# Mutating a nanobody against an Oceanobacillus LXG domain-containing protein

Target sequence: MLKEHYLIEDYSTVLDTVENLFNSTMKAVNMAENAEFSTKNDVLAEMNHSLETLMSLNRKKIDREVDEQAWTYVGSKTYV

Starting nanobody (VHH): EVQLVESGGGVVQPGRSLRLSCAASGFTVSDYGMHWVRQAPGKGLEWIGNIRKSGSINYNPSLKSLVTISRDDSTNTLYLQMNSLRAEDTAIYYCARFGFADEYDVTIAMYWGKGTLVTVSS

Computed backbone of the complex, before any changes:
């Protein structure tokens, strides 16, 4: 689910990025059906950029969770 | 309830122009990515293009010079303008909504219309 992997503030960017990935995938299918590969490198660059964006947004979520867990751990250890 | 109803299809002569409409209900078209896709007889789906909620438009490079996508927010309608129609443009044309299933459901979904048939024939 999106909320397990991305911050709510980033959902709009995630959605736009997945839409770009859908568009790129459809272009790739059309290349295969028509045997016309002149745009191959452009489509691969689009897909790579989309995936790198999603990876970066997921890393942002993970980093925030690590910060939250560290704060909770410090609080728990201090109390106990 | 999300509904998409395409219209404007029919039989047209080669070289003519045609504008297809997609009337949307149950949501606001400007809040979603809206797509046109077609399926010619005996072939797979061919993506035509989309208009993002931002208004940014992207086209299939193979069709870019032949089609124009637009939307009218006041009538909640998506349009596909097609020019210089050829026999190979004979297809069922679908509009589709891309985005979250509803305003509270962050599941990514695509909702499709029933399609409208365009036959380009002399």
């Amino acid at each position: 689910m999106l909320k397990e992997h991305y911050l709510i503030e980033d959902y709009s960017t995630v959605l736009d990025t997945v839409e770009n990935l859908f568009n790129s995938t459809m272009k790739a299918v059309n290349m295969a059906e028509n045997a016309e590969f002149s745009t191959k490198n452009d489509v691969l660059a689009e897909m790579n950029h989309s995936l790198e964006t999603l990876m970066s947004l997921n890393r942002k979520k993970i980093d925030r969770e690590v910060d939250e867990q560290a704060w909770t751990y410090v609080g728990s250890k201090t109390y106990v | 309830e999300v509904q998409l109803v395409e219209s404007g299809g029919g039989v047209v002569q080669p070289g003519r122009s045609l504008r297809l409409s997609c009337a949307a209900s149950g949501f606001t078209v400007s809040d979603y990515g809206m797509h046109w896709v077609r399926q010619a007889p005996g072939k797979g789906l061919e993506w035509i293009g989309n208009i993002r909620k931002s208004g940014s438009i992207n086209y299939n490079p193979s069709l870019k010079s032949l089609v124009t996508i637009s939307r009218d927010d006041s009538t909640n309608t998506l349009y596909l303008q097609m020019n210089s129609l050829r026999a190979e443009d004979t297809a069922i044309y679908y509009c589709a909504r891309f985005g979250f299933a509803d305003e509270y459901d962050v599941t990514i979904a695509m909702y499709w219309g029933k399609g409208t048939l365009v036959t380009v024939s002399s």

The target was an LXG domain-containing protein from Oceanobacillus, or possibly one domain of it. The site was mostly helical. Target Leu2, Tyr11, Leu15, Val18 and Phe22 formed a hydrophobic surface under the nanobody's CDR3. Beside it, target Glu19, Asn20 and Asn23 hydrogen-bonded with residues from CDR1 and CDR2, while target Met26, Lys27 and Asn30 met the framework.

All structures and effects described here came from a structure prediction model, so real binding may differ. Each variant carried one mutation and was compared with the parent, the best design up to that point. Residues are numbered sequentially along each chain, not by an antibody scheme.

## 1. Asn58 to Asp

Asn58, in the nanobody's CDR2, only grazed target Asn23. Mutating it to Asp gave a large predicted gain, and this variant became the parent. Asp58 hydrogen-bonded to target Asn23 and formed a salt bridge with target Lys27, although nanobody Arg52 lost its bond to the backbone of target Asp16. Asp is nearly the same shape as Asn, so the benefit probably came from placing a negative charge beside the lysine.

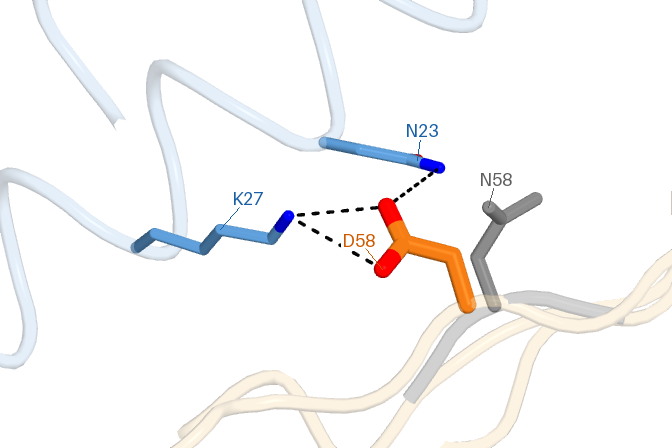
Asn58 to Asp, with the old side chain gray, the new one orange, and target Asn23 and Lys27 blue. These views use one predicted model apiece and draw its polar contacts as dashes; some don't hold up in repeat predictions, and the text doesn't count them.

## 2. Arg52 to His

In the parent, CDR2 Arg52 hydrogen-bonded to target Asn20. With His there, predicted affinity was essentially unchanged, and the parent was kept. His52 bonded to target Glu19 instead. Nanobody Asn50 gained packing against target Glu19 and Asn23, while nanobody Asp58 lost its bond to Asn23. These changes may have roughly cancelled out.

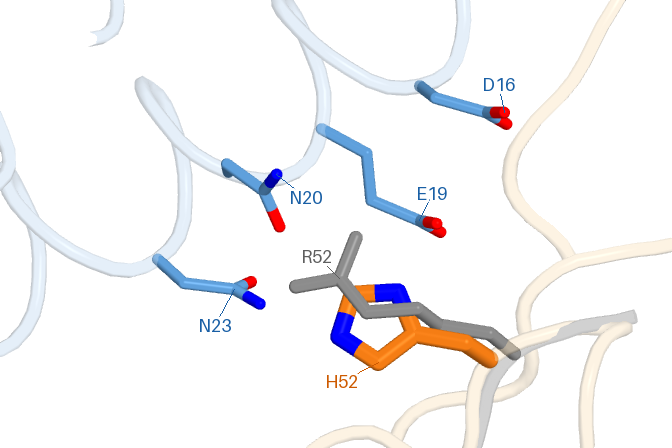
Arg52 to His, with target Asp16, Glu19, Asn20 and Asn23.

## 3. Phe100 to Leu

Phe100 in CDR3 rested against target Leu2, Tyr11 and Leu15. Replacing it with Leu was predicted to diminish binding. Leu100 reached only Leu15, and nanobody Phe98 lost its own contact with that residue. The smaller side chain apparently could not span the patch that the ring had covered.

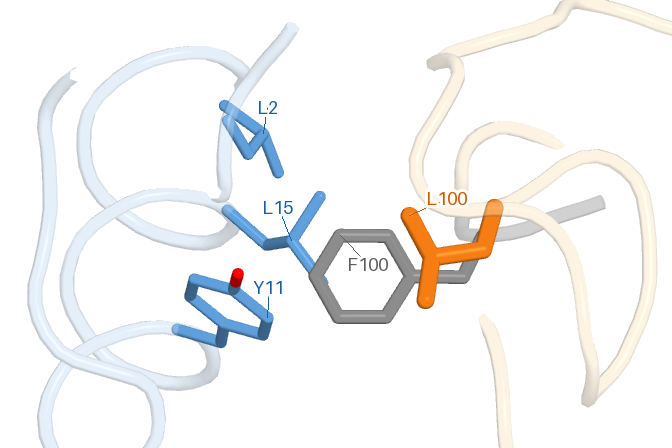
Phe100 to Leu, with target Leu2, Tyr11 and Leu15.

## 4. Phe100 to Trp

The same ring, lying on target Leu2, Tyr11 and Leu15, was next enlarged to Trp. Predicted affinity held steady, so Phe stayed. Trp100 kept all those partners, suggesting that either aromatic ring could cover the patch and that extra bulk added little.

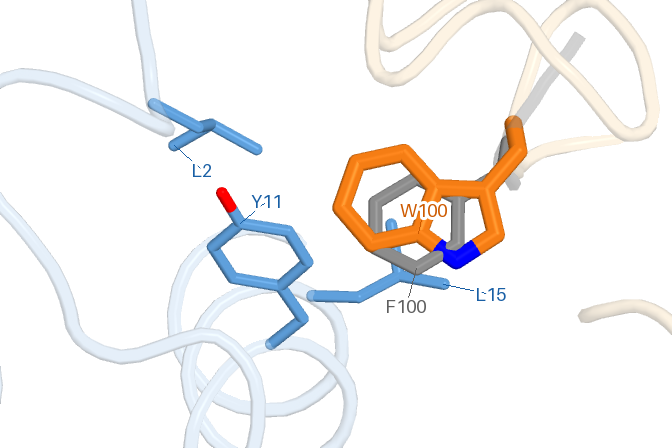
Phe100 to Trp, with target Leu2, Tyr11 and Leu15.

## 5. Asn50 to His

CDR2 Asn50, which hydrogen-bonded to target Glu19 and Asn23, was mutated to His. The result was a large predicted loss. His50 still bonded to both, and the framework gained contacts, but nanobody Asp58 lost its links to target Asn23 and Lys27. The bulkier ring may have disturbed the surrounding polar network.

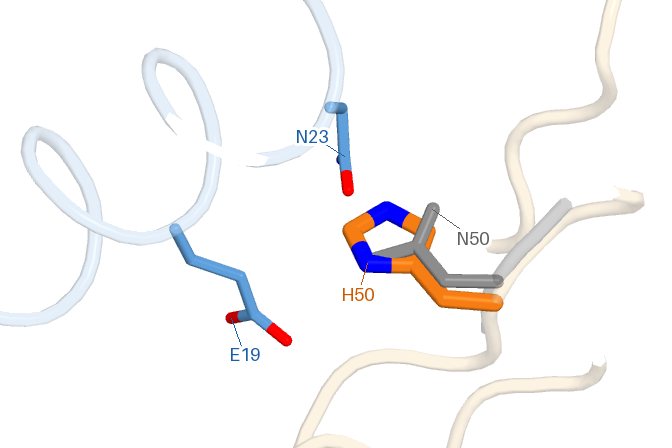
Asn50 to His, with target Glu19 and Asn23.

## 6. Arg52 to Ser

Nanobody Arg52, the partner of target Asn20, was shortened to Ser. The prediction hardly moved, and the parent remained. Ser52 only brushed target Glu19, and nanobody Asp58 lost its bond to target Asn23, but nanobody Lys53 gained one to target Ser12. Arginine's length and charge seemed dispensable here.

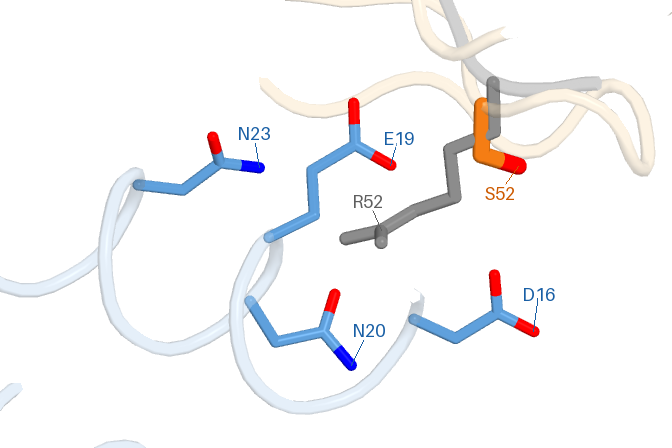
Arg52 to Ser, with target Asp16, Glu19, Asn20 and Asn23.

## 7. Phe100 to Ile

This variant put Ile in place of nanobody Phe100, which covered target Leu2, Tyr11 and Leu15. Predicted affinity decreased. Like Leu, Ile100 touched only Leu15, and nanobody Phe98 again lost that contact. Together, the mutations at this position suggested that a broad aromatic surface mattered beyond hydrophobicity alone.

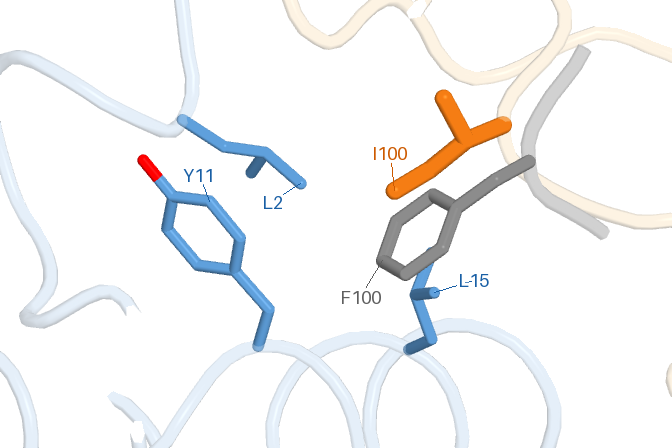
Phe100 to Ile, with target Leu2, Tyr11 and Leu15.

## 8. Val106 to Pro

Val106 in CDR3 touched target Leu2 and Tyr11. Mutation to Pro made no appreciable difference to predicted binding and was not carried forward. Pro106 kept Tyr11 but let go of Leu2. Either that contact was minor or proline's stiffer backbone made up for it.

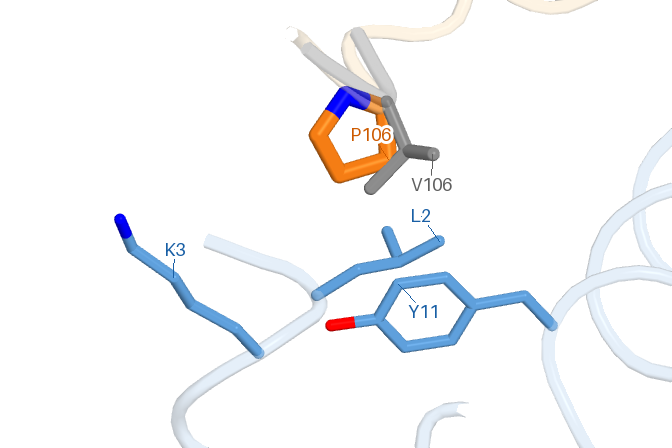
Val106 to Pro, with target Leu2, Lys3 and Tyr11.

## 9. Asp105 to Thr

Asp105 in CDR3 had no consistent contact with the target. Changing it to Thr was predicted to boost binding, and Thr105 joined Asp58 in the new parent. Thr105 itself only skimmed target Met1. Farther away, nanobody Asn50 gained packing against target Glu19 and Asn23, and nanobody Lys53 bonded to target Ser12. Those contacts had also appeared in neutral variants, so they did not clearly explain the gain.

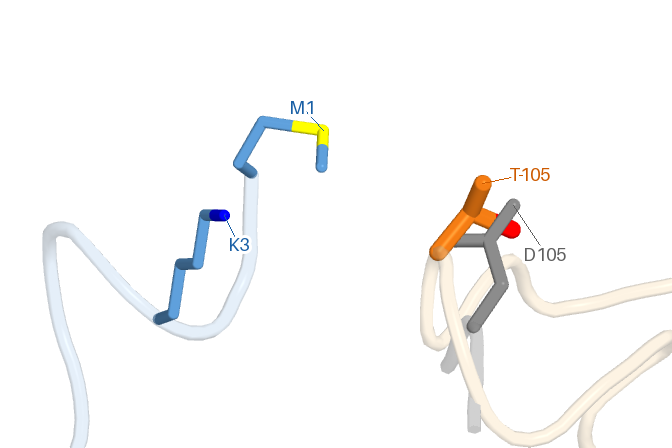
Asp105 to Thr, with target Met1 and Lys3.

## 10. Phe98 to Lys

CDR3 Phe98 sat among target Leu15, Val18, Glu19 and Phe22. With Lys in its place, predicted affinity decreased sharply. Lys98 still touched Glu19 and Phe22 but lost Leu15 and Val18, and it formed no salt bridge with the glutamate. The mutation probably sacrificed packing while putting a charge in largely hydrophobic surroundings.

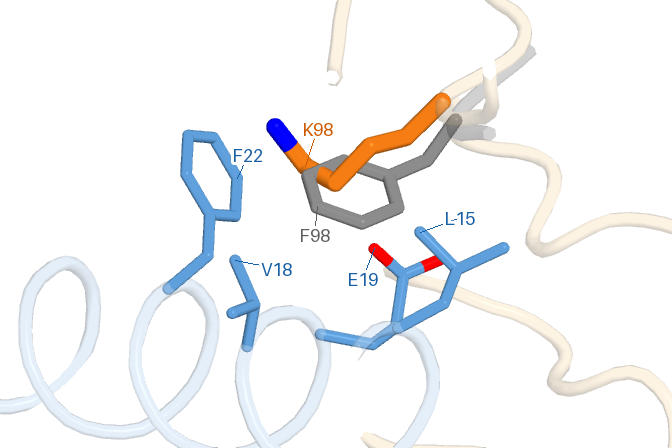
Phe98 to Lys, with target Leu15, Val18, Glu19 and Phe22.

## 11. His35 to Asn

His35 in CDR1 hydrogen-bonded to target Glu19 and lay against both it and target Phe22. Substituting Asn brought a large predicted loss. Asn35 made only glancing contacts, and nanobody Trp47 and Pro61 no longer leaned on target Lys27. Asn can form hydrogen bonds too, but it likely lacked the reach and flat surface of the ring.

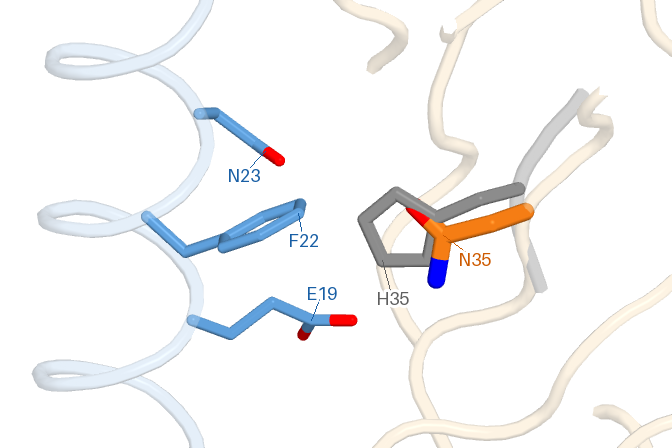
His35 to Asn, with target Glu19, Phe22 and Asn23.

## 12. Ile108 to Leu

CDR3 Ile108, nestled against target Leu15 and Val18, was exchanged for its isomer Leu. This was predicted to diminish binding. Leu108 scarcely reached either partner. Since the two side chains are the same size, the position of the branch probably decided the fit.

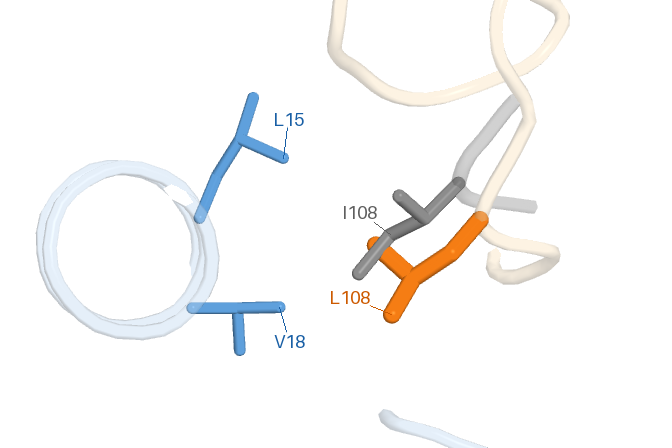
Ile108 to Leu, with target Leu15 and Val18.

## 13. Arg52 to Gly

Mutating nanobody Arg52 to Gly removed the side chain that bonded to target Asn20. A predicted loss followed. Gly52 made no lasting contact, nanobody Asn50 lost its packing on target Glu19 and Asn23, and nanobody Asp58 lost its bond to Asn23. Because Ser had been tolerated in the earlier parent, added loop flexibility or the absence of any polar side chain may have been responsible.

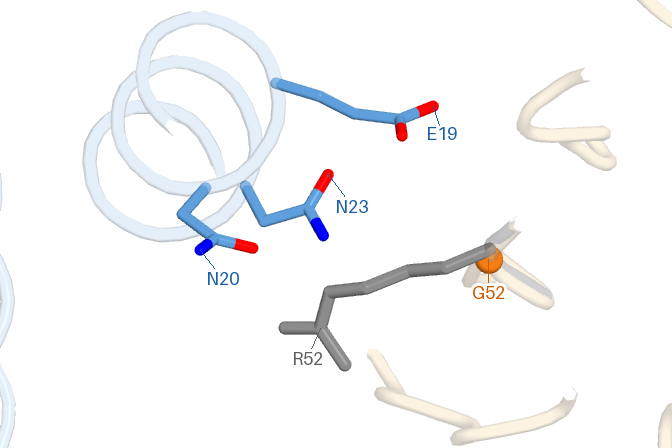
Arg52 to Gly, with target Glu19, Asn20 and Asn23.

## 14. Asn50 to Ser

Nanobody Asn50 bridged target Glu19 and Asn23 through hydrogen bonds and packing. Ser at this position was predicted to diminish binding greatly. Ser50 held only Asn23, and nanobody His35 also lost its bond to Glu19, although the backbone of nanobody Gly33 gained one. With His apparently too bulky and Ser too short, Asn seemed well matched to the space.

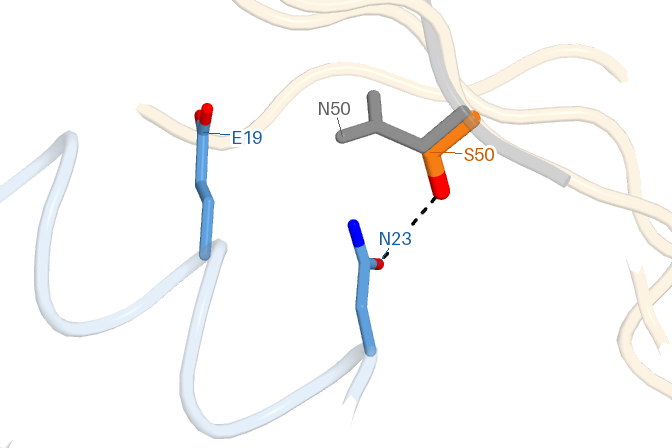
Asn50 to Ser, with target Glu19 and Asn23.

## 15. Gly33 to Asn

Gly33 in CDR1, in faint contact with target Glu19, was mutated to Asn. The predicted loss was large. The model could not place this variant reliably on the target, leaving no contacts to interpret. One possibility is that a side chain here crowded the residues around Glu19.

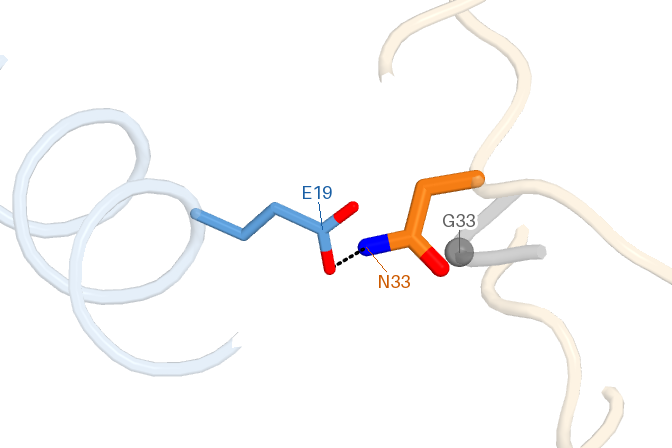
Gly33 to Asn, with target Glu19.

## 16. Ile108 to Met

Met replaced nanobody Ile108, which contacted target Leu15 and Val18. Predicted affinity decreased, even though Met108 kept both partners. The framework gained contacts with target Asn30 and Asn34, while nanobody Trp47 left target Lys27 and nanobody Asp58 lost its bond to target Asn23. Alongside the Leu result, this hinted that Ile's compact, beta-branched shape seated the nanobody better.

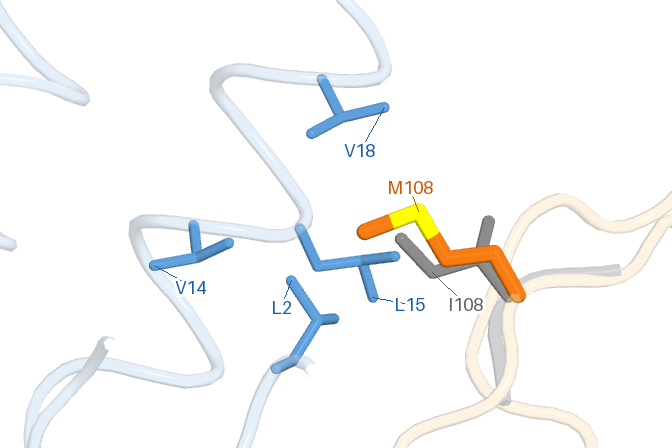
Ile108 to Met, with target Leu2, Val14, Leu15 and Val18.

## 17. Met110 to Val

Met110 in CDR3 lay against target Phe22. Mutating it to Val caused a steep decrease in predicted affinity. Val110 had no stable contact, and nanobody Lys53 lost a salt bridge to target Asp16. Methionine often packs well on aromatic rings, and Val was probably too short to reach this one.

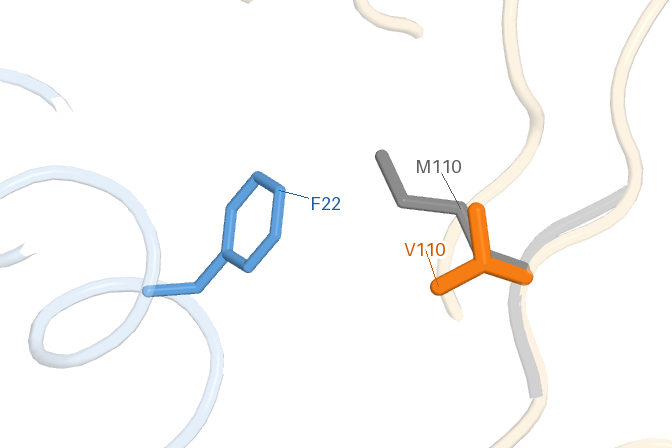
Met110 to Val, with target Phe22.

## 18. Arg52 to Leu

Nanobody Arg52, bonded to target Asn20, was replaced with Leu. This variant showed a large predicted loss. Leu52 pressed against target Glu19, and nanobody Asn50 lost its packing. Nanobody Asp58 also lost its bond to target Asn23, but that happened even in the neutral variants at position 52. A likelier cause was a nonpolar group shielding the glutamate from water without offering a hydrogen bond.

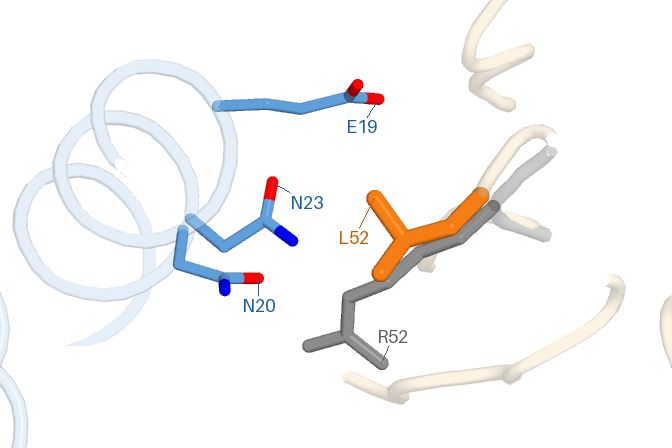
Arg52 to Leu, with target Glu19, Asn20 and Asn23.

## 19. Met110 to Ser

Nanobody Met110, resting on target Phe22, was mutated to Ser. Predicted affinity decreased, though less than with Val. Ser110 also fell short of Phe22, supporting the idea that length mattered. Nanobody Trp47 picked up a contact with that ring, which may have softened the loss, although several other contacts shifted too.

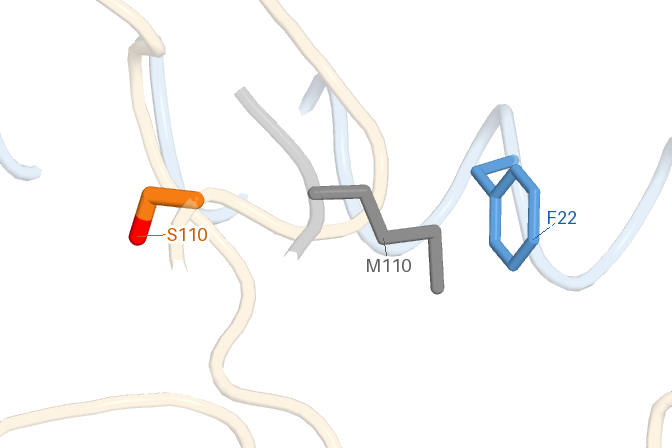
Met110 to Ser, with target Phe22.

## The resulting design

The best design combined Asn58 to Asp with Asp105 to Thr. It showed a large predicted gain over the starting nanobody, and its interface was modelled with moderate confidence.

Final nanobody: EVQLVESGGGVVQPGRSLRLSCAASGFTVSDYGMHWVRQAPGKGLEWIGNIRKSGSIDYNPSLKSLVTISRDDSTNTLYLQMNSLRAEDTAIYYCARFGFADEYTVTIAMYWGKGTLVTVSS

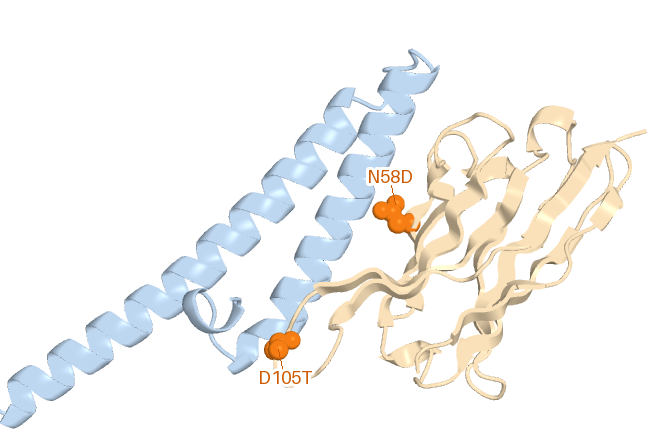
The final complex, with the target pale blue, the nanobody pale orange, and the side chains of nanobody Asp58 and Thr105 as orange spheres.

## What this target wants from a binder

On the polar part of the site, the predictions favored a closely fitted network: nanobody His35 and Asn50 bonding to target Glu19, Asn50 also holding target Asn23, and an acidic residue, Asp58, pairing with target Lys27. Nanobody position 52 accepted polar side chains as different as Arg, His and Ser.

On the hydrophobic part, they favored nanobody Phe98 amid target Leu15, Val18 and Phe22, and an aromatic ring at nanobody position 100 across target Leu2, Tyr11 and Leu15. The nanobody's branched Ile108 suited target Leu15 and Val18, and its long Met110 reached target Phe22. Elsewhere in CDR3, position 106 took Val or Pro, and Thr was preferred to Asp at 105 for unclear reasons.

The predictions argued against resizing nanobody His35 or Asn50, putting Asn in place of Gly33, using Gly or Leu at 52, or introducing Lys at 98. They also disfavored removing the ring at 100, reshaping Ile108 and shortening Met110. At those positions, side-chain shape and reach appeared to matter even when hydrophobicity was preserved.